Target, a DUF167 domain-containing protein from candidate bacterial phyla: MNISVLVKANAKRDEVKLENEVYHVFTKSPSKDGKANISVIYLLSQFLNIPQGSIKIKLGFKSRKKVVEISE

Starting binder, a nanobody (VHH): EVQLQASGGGFVQPGGSLRLSCAASGYAASFGIMGWFRQAPGKEREFVSAIYRRDIGITYYADSVKGRFTISRDNSKNTVYLQMNSLRAEDTATYYCAPAVRSGSRILPVNSNYWGQGTQVTVSS

Computed backbone of the complex, before any changes:
């Protein structure tokens, strides 16, 4: 299963919202050195109630707009 | 590819009961929240009920079904159930199960483009 994600790094708080079929992920983490991507996987795992190992960024590693795959 | 199978639909009289089942496999088995949704002809799909498959099994119900429907789970079979009692004509719909997520006060499908086959429930005298 694929989901569309929009990331805001350096946010005031960690938060996930699902609006208009897009997962808006707000992370306190900076965008440098892949730190935001690690936080995105963690925050999505909590929001979706799934293991982090089920989550993979498929597209948009360096972009705010991502395609994320959820699998077994 | 079908990783969510809803079954147990049928034709019943008002006041009757049915029990729906939803078996999950593949990616659907990874989700900790499963939901029931329904769609009547000419209407939008609407939320019916959801259950956490992990933790203590927190449940949610749409107001229209509270007290009549009971959601339950069997984690050893990756299956959720919907016991529907006191059925009414307005419960007539195709019932779908899907992975769900809580966003604020709402329970939404994880991705509204990913549905298994539904099961038809028809309540008529």
């Amino acid at each position: 299963m694929n989901i569309s994600v929009l990331v805001k790094a350096n946010a005031k708080r960690d938060e996930v919202k699902l609006e208009n079929e897009v997962y808006h992920v707000f992370t306190k983490s900076p965008s440098k050195d892949g730190k935001a991507n690690i936080s995105v996987i963690y925050l999505l795992s909590q929001f979706l109630n799934i293991p982090q190992g089920s989550i993979k960024i498929k597209l948009g590693f360096k972009s705010r707009k991502k395609v994320v795959e959820i699998s077994e | 590819e079908v990783q969510l199978q809803a079954s147990g639909g049928g034709f019943v009289q008002p006041g009757g009961s049915l029990r729906l089942s939803c078996a999950a496999s593949g990616y659907a088995a990874s989700f900790g929240i499963m939901g029931w949704f329904r769609q009547a002809p000419g209407k939008e799909r609407e939320f019916v009920s959801a259950i956490y498959r992990r933790d203590i099994g927190i449940t949610y119900y749409a107001d229209s079904v509270k007290g009549r429907f009971t959601i339950s789970r069997d984690n050893s079979k990756n299956t959720v159930y919907l016991q529907m009692n006191s059925l009414r004509a307005e419960d007539t719909a195709t019932y779908y199960c899907a992975p769900a997520v809580r966003s604020g006060s709402r329970i939404l499908p994880v991705n509204s483009n990913y549905w298994g086959q539904g099961t038809q429930v028809t309540v008529s005298s």

The site comprised target strand residues, including M1, N2, L18, Y23 and I70, helical residues F47, L48 and S54, and loop residues E21, N49, I50, S71 and E72. Nanobody CDR1 faced N49 and the target's termini, CDR2 approached N49, and CDR3 reached from M1 to L18. Numbering is sequential along each chain and follows no antibody scheme. All structures and outcomes were computed from a structural model and remain unverified predictions.

## Mutant 1

S30G/Y52M/Y114K was made on the starting design, the first template. Binder S30 and Y52 had only grazed the target, whereas Y114 had packed against target M1 and hydrogen-bonded to the N2 backbone. The mutant ranked far worse and had no reliable pose. Replacing an aromatic ring with a charge beside M1 was a plausible cause.

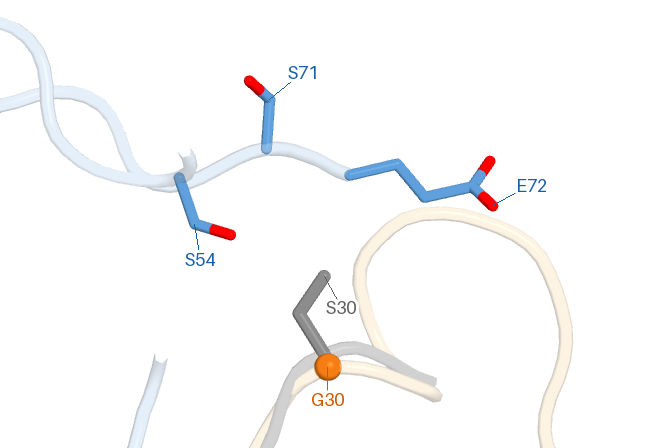
S30G on the template's pose near target S54, S71 and E72, with the old residue gray, the new orange and the target blue. Dashes in these pictures mark polar contacts in a single prediction; only those that persist from model to model count as bonds in the text.

## Mutant 2

V110W/S112H/Y114T altered CDR3, where V110 had rested against target M1 and L48, S112 had hydrogen-bonded to target E21, and Y114 had contacted target M1 and N2. Computed binding went down sharply. The complex could not be modelled with confidence, perhaps because tryptophan and histidine crowded positions suited to small residues.

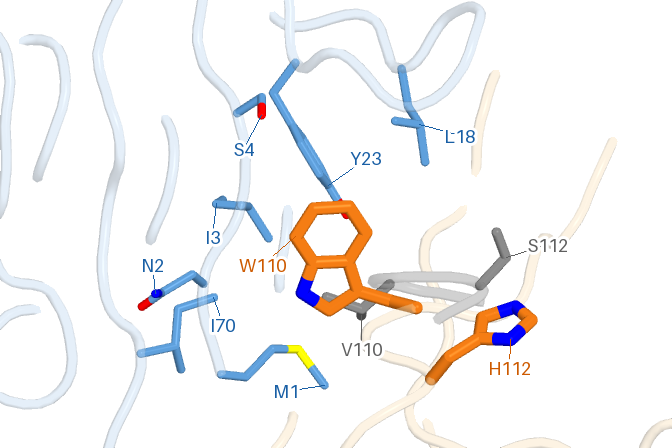
V110W/S112H on the template's pose, with target M1, L18, Y23 and I70.

## Mutant 3

S30A/I33V/V110I made conservative changes at two marginal CDR1 contacts near target N49 and at the valine against target M1 and L48. Predicted binding was reduced. I110 kept the valine's contacts, but A30 brushed less of the target and binder Y114 lost its bond to target N2. The longer isoleucine may have nudged CDR3.

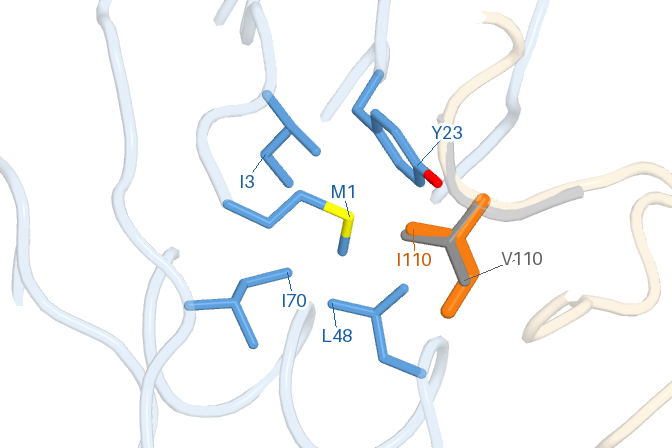
V110I among target M1, I3, Y23, L48 and I70.

## Mutant 4

G26L/Y27N/G32T changed CDR1. G26 had skimmed target E72, Y27 had lain against target M1 and S71, and G32 had shared a backbone hydrogen bond with target N49. The combination was predicted to be severely damaging, and no dependable pose emerged. Loss of the ring or of glycine's backbone freedom could have been responsible.

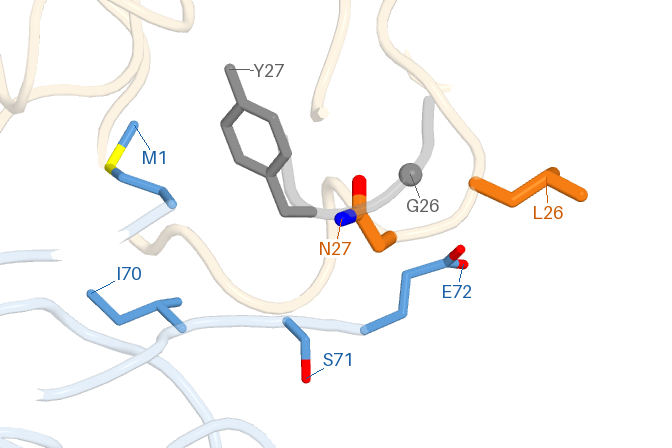
G26L/Y27N on the template's pose, beside target M1, I70, S71 and E72.

## Mutant 5

R54N/R106G/V110I replaced an arginine bonded to the target N49 backbone, another grazing target L18, and the valine against target M1 and L48. It was computed to be strongly unfavorable. The binder's placement was uncertain, so contacts could not identify the cause.

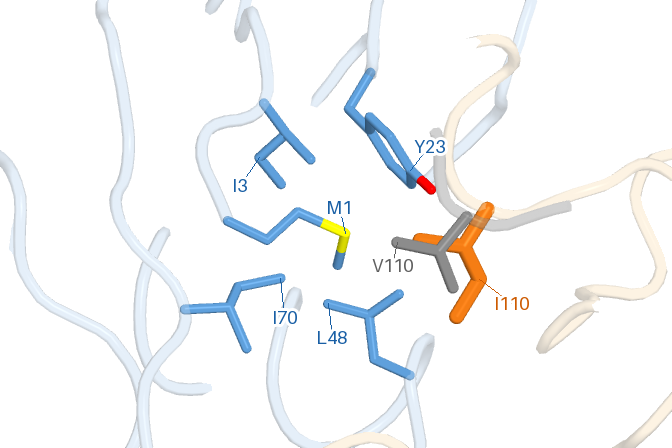
V110I with target M1, I3, Y23, L48 and I70.

## Mutant 6

S112Y alone replaced the CDR3 serine that had hydrogen-bonded to target E21. Predicted binding was greatly reduced, leaving no trustworthy pose. Tyrosine carries its hydroxyl much farther from the backbone, and probably could neither fit nor reproduce the bond.

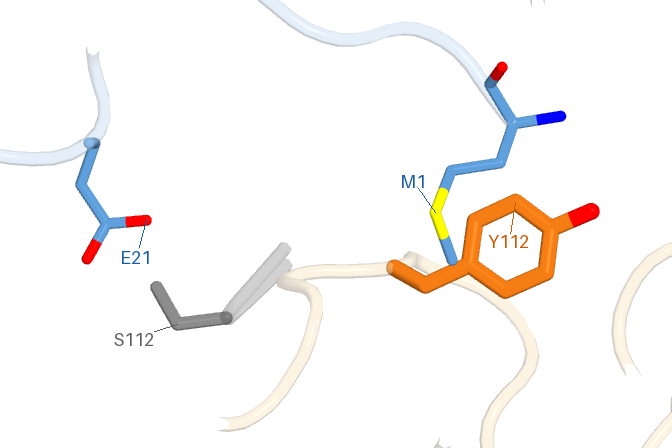
S112Y on the template's pose, near target M1 and E21.

## Mutant 7

G32Y/Y52T/N111F changed two residues facing target N49 and an asparagine that had contacted target M1 and bonded to the N2 backbone. It ranked worse. Y32 leaned on target N49 and F111 on target M1, I3 and I70, but hydrogen bonds from binder positions 32, 111 and 112 disappeared. The added packing apparently did not compensate.

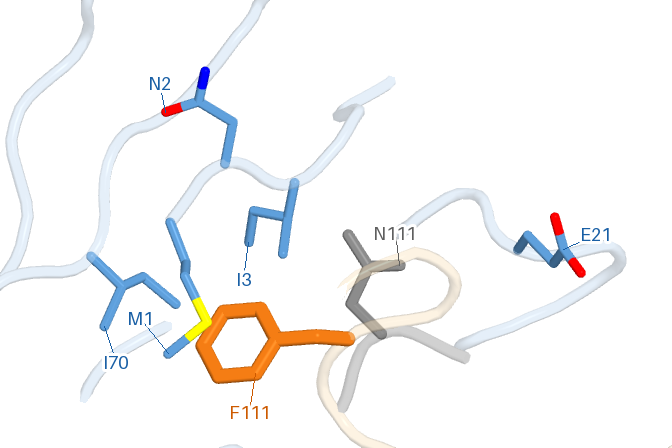
N111F among target M1, N2, I3, E21 and I70.

## Mutant 8

In A28L/S30R/S103T, the original A28 had lacked a stable contact, S30 had lightly touched the surface around target S54 and E72, and S103 had bonded to the target L18 backbone. Predicted binding was improved, and this became the template.

R30 hydrogen-bonded to target S54 and lay against E72. T103 kept the serine's bond while adding packing on target L18 and F47, and L28 grazed target M1. Binder Y27 gained contacts with target M1, I70 and E72, although Y114 lost its bond to target N2. Arginine's reach and threonine's extra methyl group may both have helped.

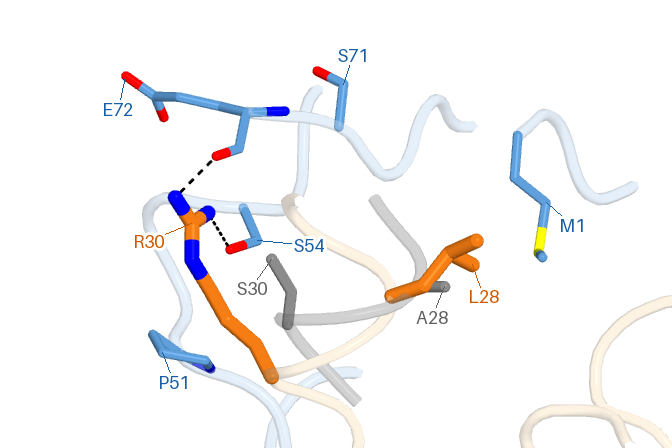
A28L/S30R near target M1, P51, S54, S71 and E72.

## Mutant 9

Y52K/R54D/R102K replaced the arginine bonded to the target N49 backbone, along with Y52 and R102, which had brushed target N49 and F47, respectively. Computed binding went up, and the changes were carried forward. Neither K52 nor D54 held a steady contact, and K102 remained marginal, so the contacts did not explain the gain.

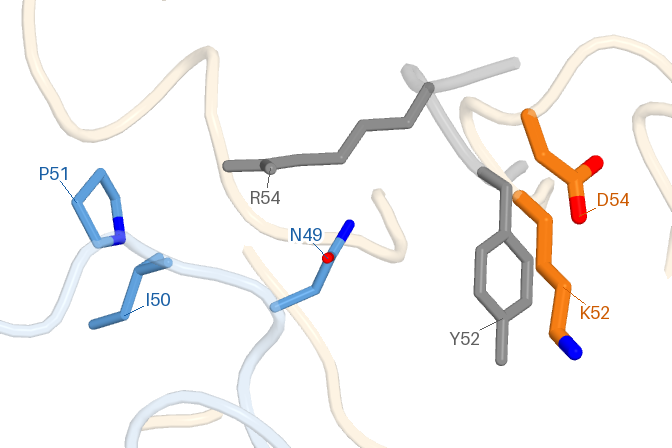
Y52K/R54D near target N49, I50 and P51.

## Mutant 10

Y27G/L108P/Y114T removed the tyrosine now spanning target M1 and I70 to E72, the leucine against target L18, and the other tyrosine on M1. The mutant ranked far worse, without a credible pose. It probably gave up too much nonpolar surface, and proline may also have distorted CDR3.

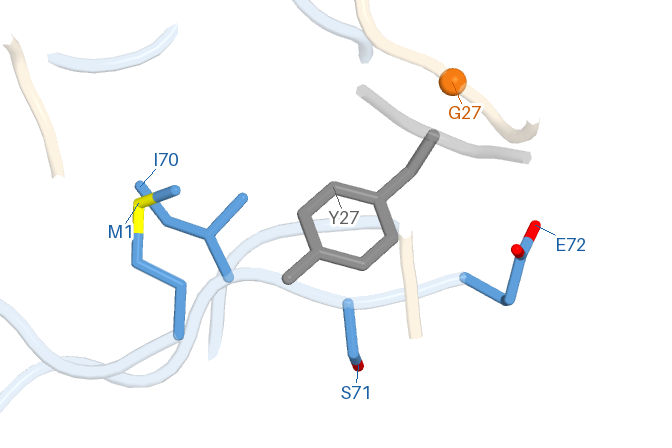
Y27G on the template's pose, with target M1, I70, S71 and E72.

## Mutant 11

L28T/S112A/N113D altered a light contact with target M1, the serine bonded to target E21, and an asparagine just touching E21. The set was computed to be unfavorable. T28 lost contact, A112 met E21 without a hydrogen bond, and D113 placed a negative charge near that glutamate, probably causing repulsion.

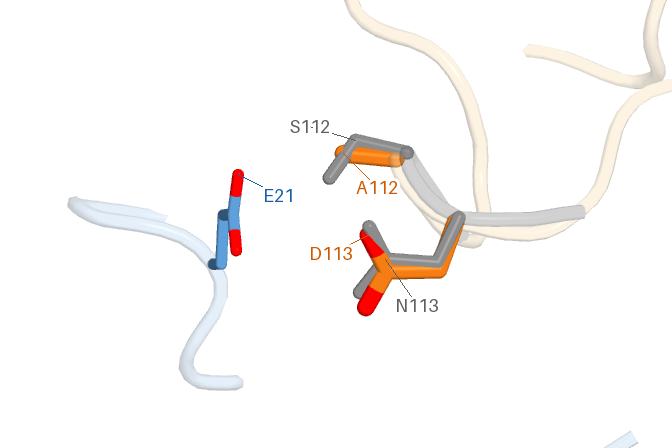
S112A/N113D beside target E21.

## Mutant 12

R106T shortened a CDR3 residue that had only skimmed target L18. It was predicted to be tolerated, ranking about level with the template, which was retained. T106 made no lasting contact, suggesting that the arginine had contributed little.

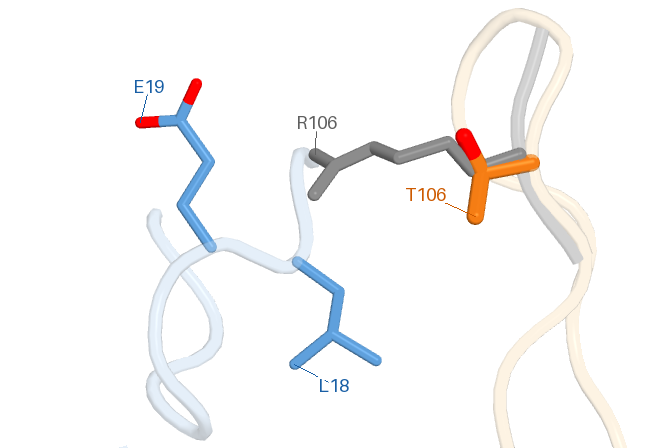
R106T near target L18 and E19.

## Mutant 13

Y27S/V110D/N111D changed residues that had all packed against target M1. Computed binding went down steeply, and the binder could not be placed reliably. Carboxylates are costly to strip of water and probably suited this hydrophobic patch poorly, while serine could not cover what tyrosine had.

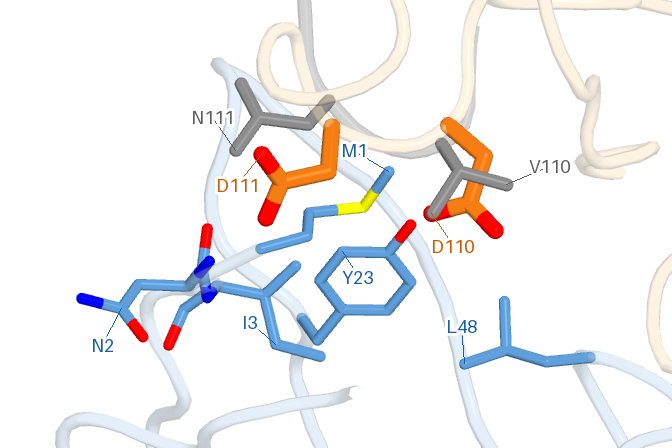
V110D/N111D on the template's pose, with target M1, N2, I3, Y23 and L48.

## Mutant 14

G32E replaced a glycine whose backbone, in this template, bonded to that of target L48. The change was predicted to be highly damaging. E32 rested against target N49 without the backbone bond, suggesting that a side chain obstructed the close approach of the two chains.

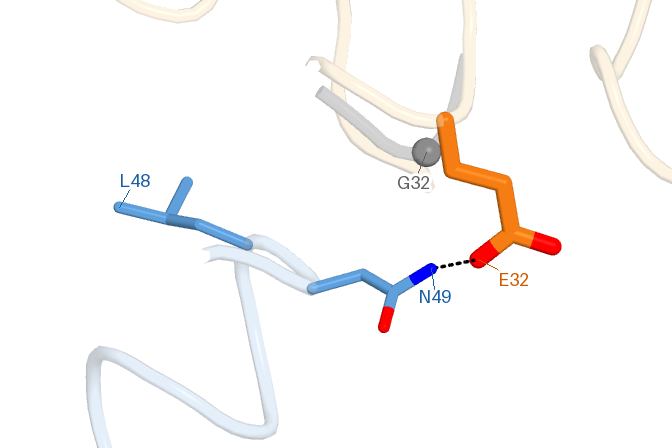
G32E beside target L48 and N49.

## Mutant 15

G26I added a branched side chain where CDR1 had scarcely touched target E72. It ranked far worse. I26 made no stable contact, and its neighbor Y27 lost hydrogen bonds to target M1 and E72. Binder R30 traded its salt bridge with target E72 for packing there and a bond to the S71 backbone. Glycine probably allowed the loop shape that aligned these residues.

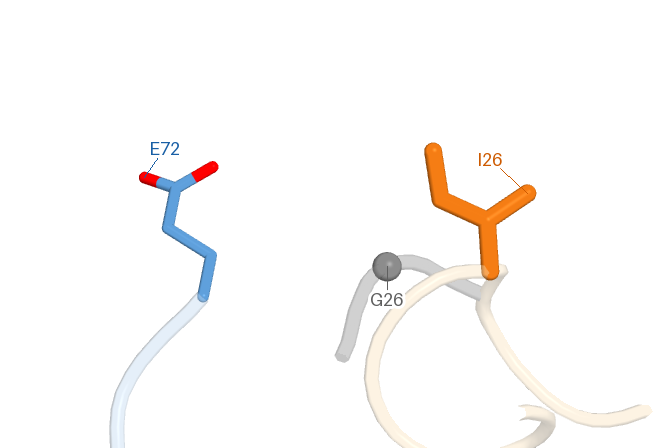
G26I near target E72.

## Mutant 16

T103S/P109V/Y114M changed the threonine on target L18, a proline grazing target L18 and Y23, and the tyrosine on target M1. Predicted binding was reduced. S103 kept its hydrogen bond but no longer packed against L18, while M114 still met M1. Binder Y27 and R30 also lost polar contacts with the target's termini, so the cost may have been spread over both loops.

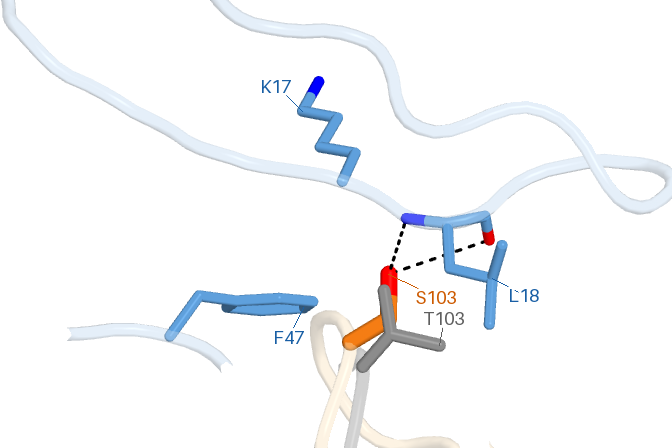
T103S with target K17, L18 and F47.

## Mutant 17

Y27A/G32P/L108I replaced the ring across the target's termini, the glycine bonded to target L48, and the leucine on target L18. It was computed to be very unfavorable. I108 still reached L18, but A27 touched only target E72, and binder T103 lost its hold on L18. P32 lay against target N49 and I50 without the backbone bond. The CDR1 changes seemed the likelier causes.

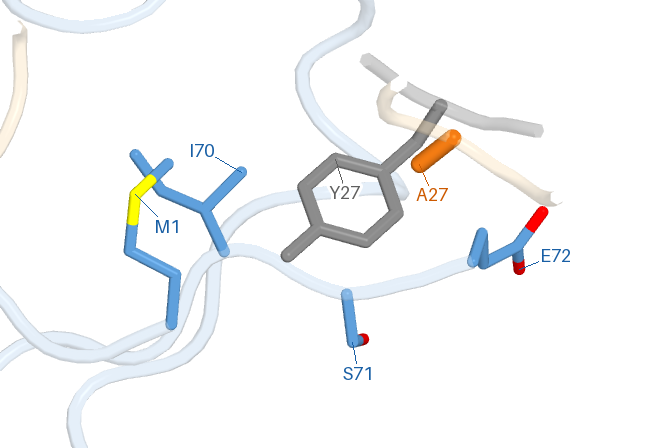
Y27A with target M1, I70, S71 and E72.

## Mutant 18

G57S changed a CDR2 glycine that had made no persistent target contact. It was predicted to be advantageous and entered the template. S57 also stayed off the target, but binder D54 gained a hydrogen bond to target N49. Serine may have acted indirectly by steadying the loop.

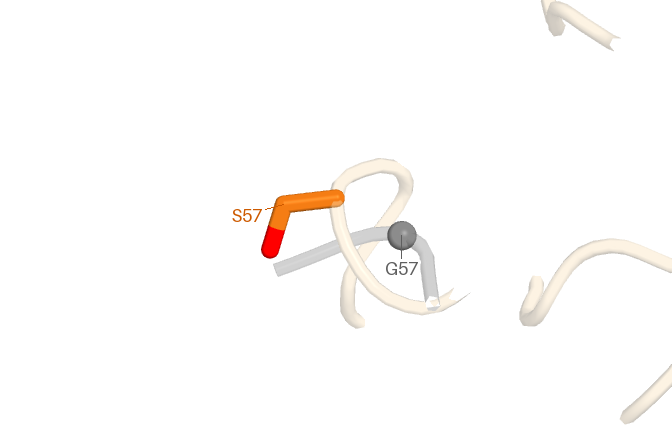
G57S, with no target residue close enough to be drawn.

## Mutant 19

K102R/T103Y/V110I altered a light contact with target F47, the threonine bonded to target L18, and the valine on target M1 and L48. Computed binding went down markedly. I110 preserved the valine's contacts, whereas Y103 packed against target K17, L18 and F47 but lost the hydrogen bond. Binder F31 and G32 also lost their contacts with target L48, suggesting that the added bulk displaced the binder.

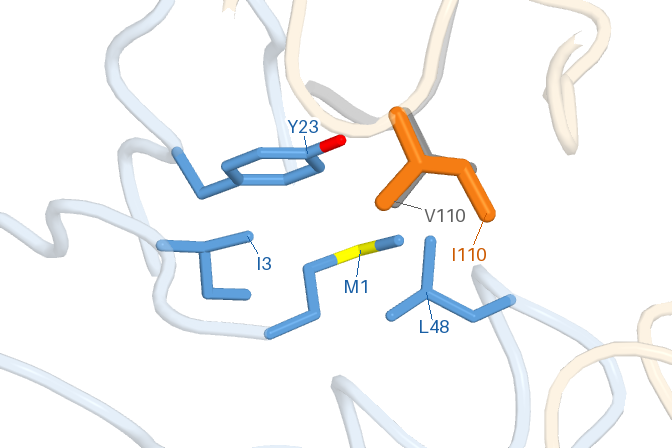
V110I beside target M1, I3, Y23 and L48.

## Final design and target preferences

Mutant 18 was the best design, carrying A28L/S30R/Y52K/R54D/G57S/R102K/S103T. It ranked far better than the start, and its interface was predicted with confidence.

Final sequence: EVQLQASGGGFVQPGGSLRLSCAASGYLARFGIMGWFRQAPGKEREFVSAIKRDDISITYYADSVKGRFTISRDNSKNTVYLQMNSLRAEDTATYYCAPAVKTGSRILPVNSNYWGQGTQVTVSS

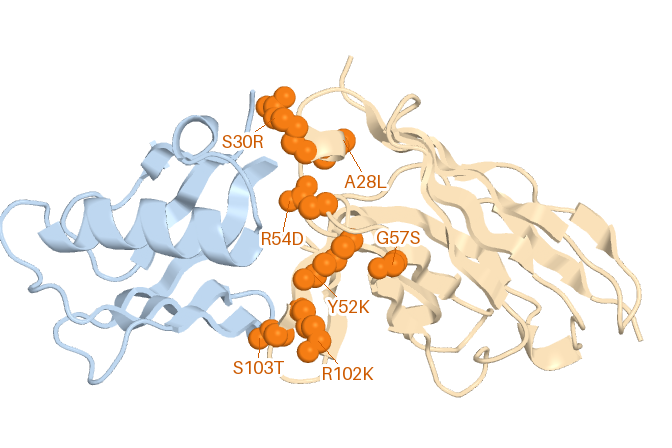
The final complex, with the target pale blue, the binder pale orange and side chains differing from the start as orange spheres.

The predictions favored nonpolar cover over target M1, L18, F47, L48 and I70, supplied by the binder's aromatic Y27, F31 and Y114 and aliphatic V101, L108 and V110. Around these, they favored compact hydrogen-bonding side chains: T103 for the target L18 backbone, N111 for the target N2 backbone, S112 for target E21, and D54, apparently aided by S57, for target N49. Binder R30 supplied a positive partner for target E72.

Single changes gave the clearest support for glycine at binder positions 26 and 32 and serine at 57 and 112, while position 106 tolerated threonine. The other preferences rested on combined changes and were less certain. On that evidence, the predictions favored keeping the rings at 27 and 114 and valine at 110, and avoiding bulky residues at 103, 111 and 112 and acidic ones against target M1 or E21.